Side-chain swaps in an antibody against a sigma factor domain protein

The target is an RNA polymerase sigma factor 70 region 4 type 2 domain-containing protein from Nitrospinota, possibly just one domain of it: MNETTTVANLDELGIVPGNMEKESWLDCLAEGIDDLPVTERLIISLFYYEGLTIQEIALVLEMAEPEVSKIHYDTVLELLKR

Its site is mostly helical and mixes acidic side chains with nonpolar patches. The binder is an antibody Fv, which starts as: VH: QVQLQESGPGLVKPSETLSLTCTVSGFSVSRSYLHWVRQAPGKGLEWLGVISGNGKTDYNTPFTSRLTISVDTSKNQFSLKLSSVTAADTAVYYCARTYDFPFDHWGQGTLVTVSS VL: EIVLTQSPDFQSVTPKEKVTITCRASQSIYIFLHWYQQKPDQSPKLLIKHASTLASGIPSRFSGSGSGTDFTLTINSLEAEDAATYYCQQAYTEPYTFGQGTKLEIK

Numbering runs sequentially along each chain. At the start, the heavy chain meets the target between I54 and S69, while the light chain covers target P66, S69, K70 and Y73. Every structure and outcome here is predicted, and none is measured. Each variant is made from the running best and compared with it, and its swaps are kept only if it comes out ahead.

Q: What does light-chain I31M do in CDR-L1?

A: It comes out behind in the prediction. Isoleucine rests against target Y73, whereas methionine leaves the binder without a reliable placement. The shorter, branched side chain may support that ring better.

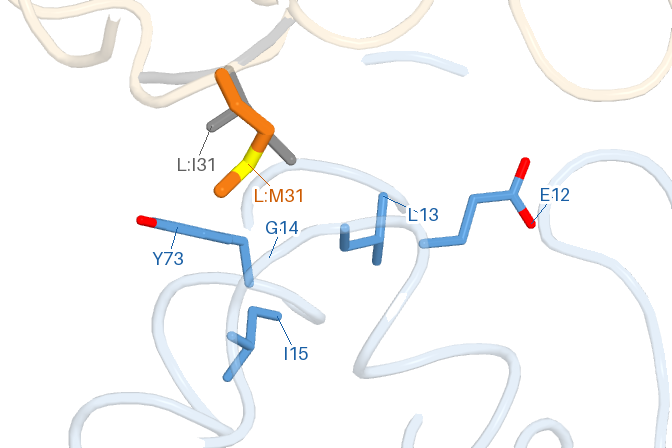
Light-chain I31M near target L13 and Y73, with the old side chain gray, the new one orange and target residues blue. The close-ups each come from a single predicted structure, whose polar contacts are dashed; a bond that most other predictions lack is treated as absent in the text.

Q: How does light-chain Y96V fare in CDR-L3?

A: Predicted affinity decreases. Tyrosine lies against target P66, and aromatic rings generally pair well with proline. Valine is probably too short to do the same, though its complex is too uncertain to show this.

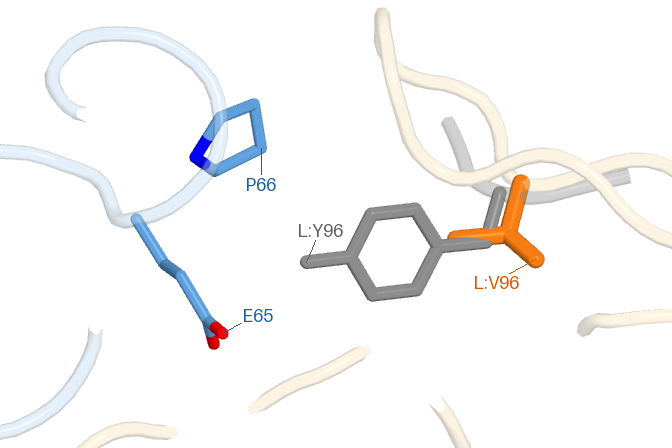
Light-chain Y96V beside target E65 and P66.

Q: And light-chain T93Y, in the same loop?

A: This variant is a poorer predicted binder. Threonine only grazes target P66. A large ring may not fit here, but there is no dependable structure to confirm that.

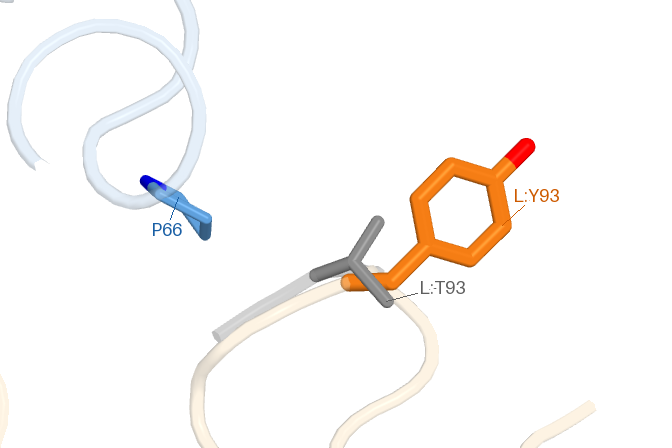
Light-chain T93Y with target P66.

Q: What happens with heavy-chain K56Y/light-chain F32L, in CDR-H2 and CDR-L1?

A: The pair scores about level with the running best and is not kept. Heavy-chain position 56 trades a salt bridge to target E62 for packing against target M63 and A64. Light-chain F32 covers target S69 and Y73, while leucine merely brushes S69. Light-chain I31 also loses target Y73, and a backbone hydrogen bond to target Q55 passes from heavy-chain D100 to T98. Gains and losses may cancel.

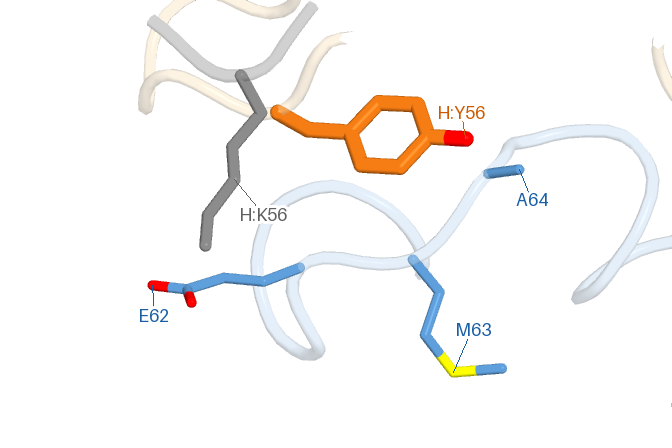
Heavy-chain K56Y with target E62, M63 and A64.

Q: What comes of heavy-chain F101N in CDR-H3?

A: Predicted affinity increases, and this becomes the running best. Phenylalanine sits against target I54 and S69, while asparagine hydrogen-bonds to S69. A small amide seems to suit that hydroxyl better than a nonpolar ring does.

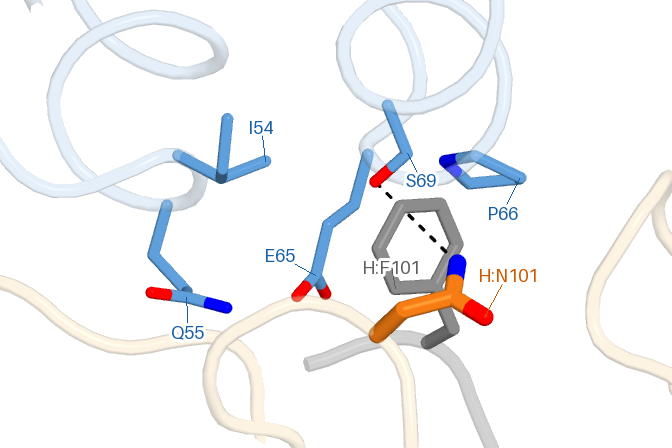
Heavy-chain F101N among target I54, Q55 and S69.

Q: How about heavy-chain D100Y/light-chain A91V, in CDR-H3 and CDR-L3?

A: The variant scores far below the running best. Heavy-chain D100 lightly touches target I54, Q55 and E65, and light-chain A91 just reaches target P66. With both enlarged, the binder cannot be placed with confidence. Crowding is plausible, but neither swap can be singled out.

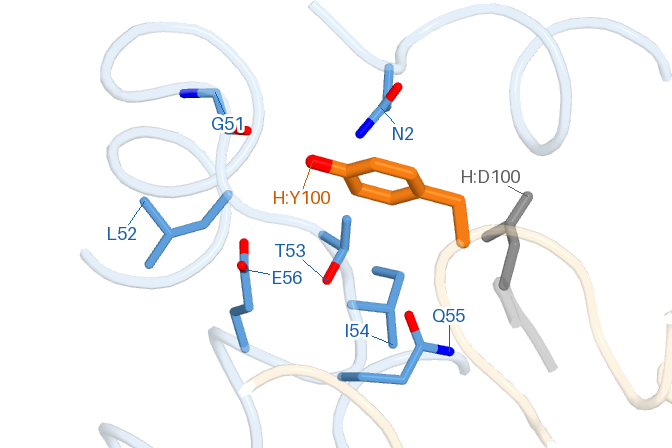
Heavy-chain D100Y, laid onto the earlier design's pose, near target T53, I54 and Q55.

Q: What does heavy-chain D100S do alone?

A: The prediction is essentially unchanged, so aspartate stays. Serine exchanges those light touches for contact with target E12, and light-chain H50 gains a hydrogen bond to the backbone of target L13. The negative charge appears dispensable here.

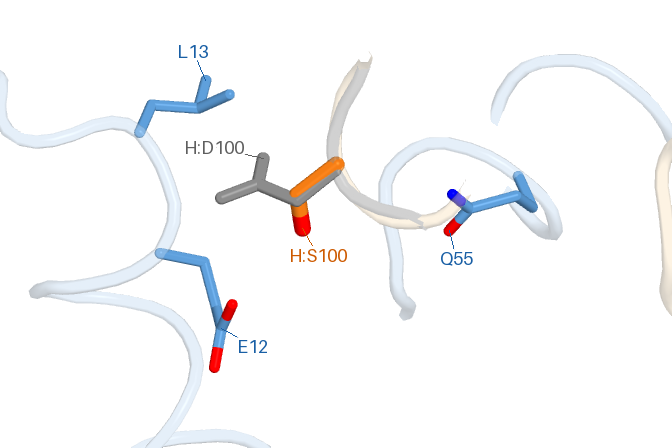
Heavy-chain D100S, with the old binder laid onto the new pose, near target E12, L13 and Q55.

Q: Where does heavy-chain T98S, also in CDR-H3, land?

A: It lands far behind in the prediction. Threonine hydrogen-bonds to target E65. Serine keeps a hydroxyl yet yields no trustworthy complex, suggesting that threonine's methyl group orients the bond or supports the loop.

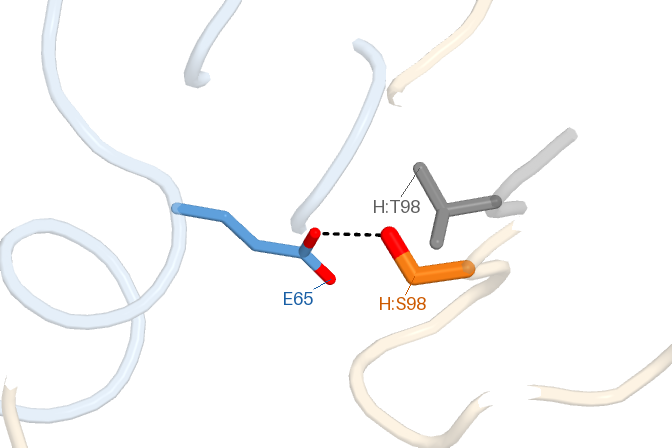
Heavy-chain T98S with target E65.

Q: What follows from light-chain A91E in CDR-L3?

A: The variant is much less likely to bind, by the model. Alanine makes only glancing contact with target P66, and glutamate's placement is unresolved. A longer, charged side chain may be hard to accommodate against this acidic site.

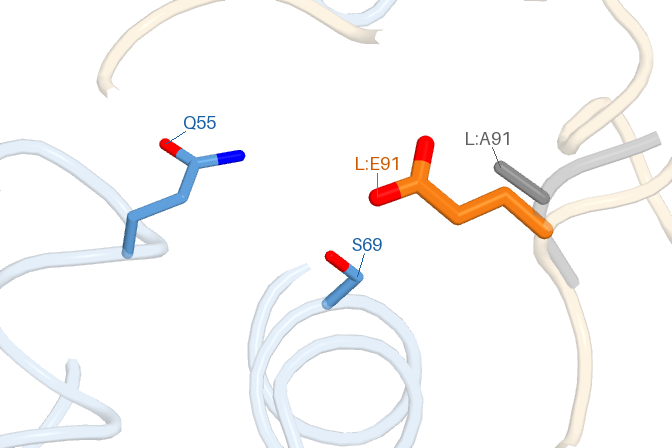
Light-chain A91E near target Q55 and S69.

Q: What is the effect of heavy-chain Y33T in CDR-H1?

A: Predicted affinity decreases. Tyrosine spans target Q55, A58, L59 and E65 and hydrogen-bonds to the backbone of target M63. Threonine bonds to target E65 instead, and heavy-chain N54 picks up target L59, but these apparently cannot replace the ring's broad coverage.

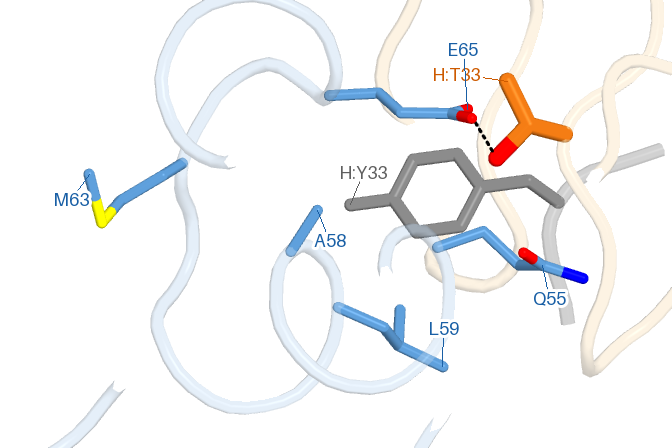
Heavy-chain Y33T among target Q55, A58, L59, M63 and E65.

Q: How does light-chain S52R/Y92F, in CDR-L2 and CDR-L3, compare?

A: It comes out ahead in the prediction, and both swaps are carried forward. Serine has no steady partner, whereas arginine forms a salt bridge with target D11 and hydrogen-bonds to its backbone. Either ring at light-chain position 92 leans on target K70. Light-chain Y30 also gains contact with target K70 and D74, including a hydrogen bond to D74. The new charge pair is a plausible contributor, but neither swap is tested alone.

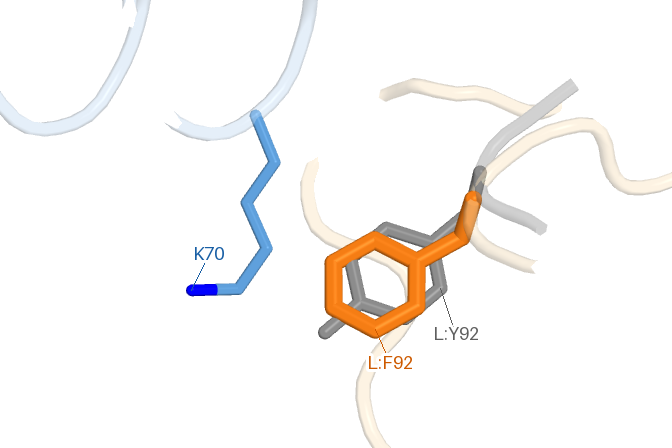
Light-chain Y92F with target K70.

Q: What about light-chain Y30F in CDR-L1?

A: It scores below the running best. Tyrosine touches target K70, Y73 and D74 and hydrogen-bonds to D74, while phenylalanine retains only Y73. The hydroxyl probably helps hold the ring along this helix.

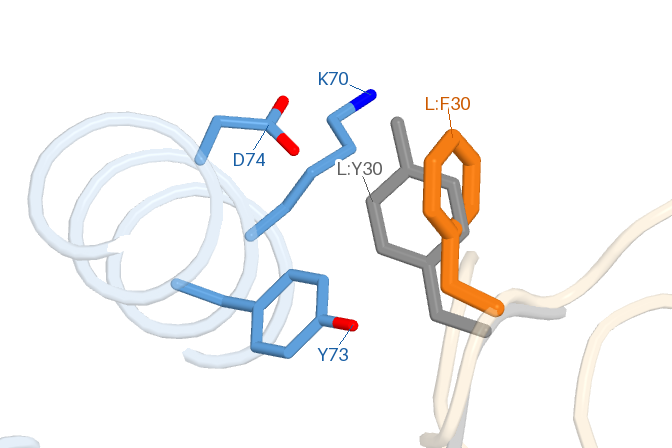
Light-chain Y30F beside target K70, Y73 and D74.

Q: How does light-chain T53N fare in CDR-L2?

A: It roughly ties in the prediction, and threonine stays. Both small polar side chains sit against target E12 and hydrogen-bond to its backbone, which likely explains the tie.

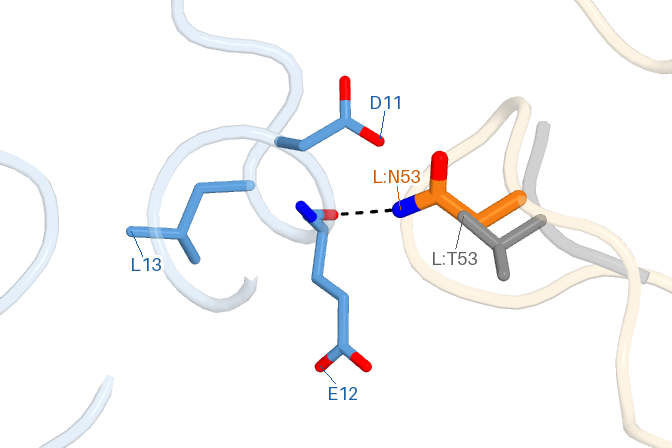
Light-chain T53N near target D11, E12 and L13.

Q: What does heavy-chain D100F do in CDR-H3?

A: It makes a far poorer predicted binder. In the running best, aspartate bonds through its backbone to target Q55 and lies near the like charge of target E12. Phenylalanine removes that charge, yet no convincing complex emerges. Since serine is tolerated and the tyrosine-containing pair is not, bulk is the likely problem.

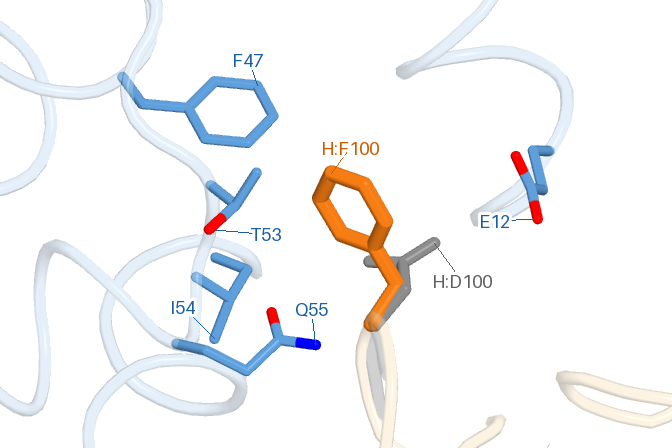
Heavy-chain D100F, laid onto the earlier design's pose, near target E12, F47, I54 and Q55.

Q: And light-chain F32I in CDR-L1?

A: Predicted affinity decreases sharply. Phenylalanine lies across target S69, K70 and Y73, while isoleucine leaves the binding arrangement uncertain. Ring loss may not be the whole explanation, because the earlier leucine variant holds level. Isoleucine's branching near the backbone could matter, or leucine's partner swap could be compensating.

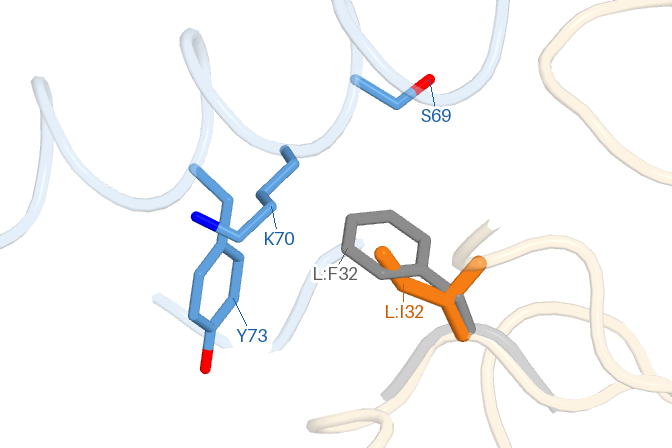
Light-chain F32I, laid onto the earlier design's pose, with target S69, K70 and Y73.

Q: What happens with light-chain E94Y in CDR-L3?

A: The variant is a better predicted binder, and the swap is kept. Glutamate skims target A64 and P66, whereas tyrosine settles against A64, E65 and P66 and hydrogen-bonds to E65. Heavy-chain H35 gains a hydrogen bond to target E65, heavy-chain T98 packs against that same residue, and heavy-chain N54 meets target L59. Replacing an acid with a hydrogen-bonding ring beside a target acid seems to outweigh two lost hydrogen bonds, from light-chain Y30 to target D74 and from light-chain R52 to the target D11 backbone.

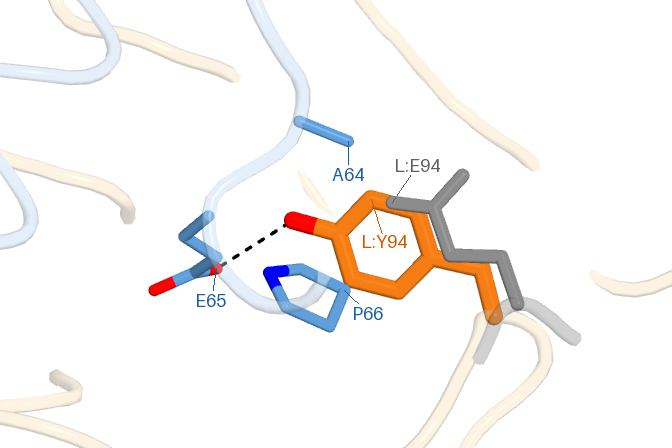
Light-chain E94Y with target A64, E65 and P66.

The overall best carries heavy-chain F101N and light-chain S52R/Y92F/E94Y. It comes out far ahead of the start in the prediction, with a confidently modelled interface. Its sequence is: VH: QVQLQESGPGLVKPSETLSLTCTVSGFSVSRSYLHWVRQAPGKGLEWLGVISGNGKTDYNTPFTSRLTISVDTSKNQFSLKLSSVTAADTAVYYCARTYDNPFDHWGQGTLVTVSS VL: EIVLTQSPDFQSVTPKEKVTITCRASQSIYIFLHWYQQKPDQSPKLLIKHARTLASGIPSRFSGSGSGTDFTLTINSLEAEDAATYYCQQAFTYPYTFGQGTKLEIK

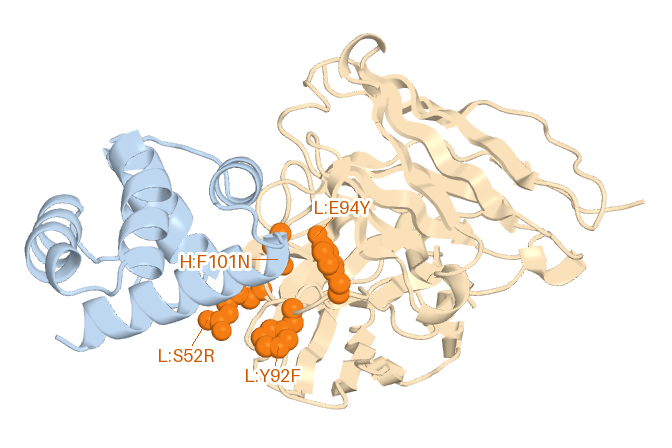
The whole final complex, with the target pale blue, the binder pale orange and side chains that differ from the start as orange spheres.

Against this target, the predictions favor hydrogen-bond donors around target E65, supplied by heavy-chain H35 and T98 and light-chain Y94, and a small amide at heavy-chain 101 facing target S69. They also favor broad packing: heavy-chain Y33 over target Q55, A58 and L59, light-chain Y94 and Y96 at target P66, and light-chain Y30, I31, F32 and F92 around target K70 and Y73. Positive side chains complement target acids, with heavy-chain R31 pairing with target E56 and light-chain K49 with target E12. Light-chain R52 ends up against target G14, so the value of its earlier salt bridge is uncertain.

The predictions favor keeping heavy-chain 100 and light-chain 91 and 93 small. Changes to avoid include removing the rings of heavy-chain Y33 or light-chain Y96, putting methionine at light-chain 31 or isoleucine at light-chain 32, and trimming even the methyl of heavy-chain T98 or the hydroxyl of light-chain Y30.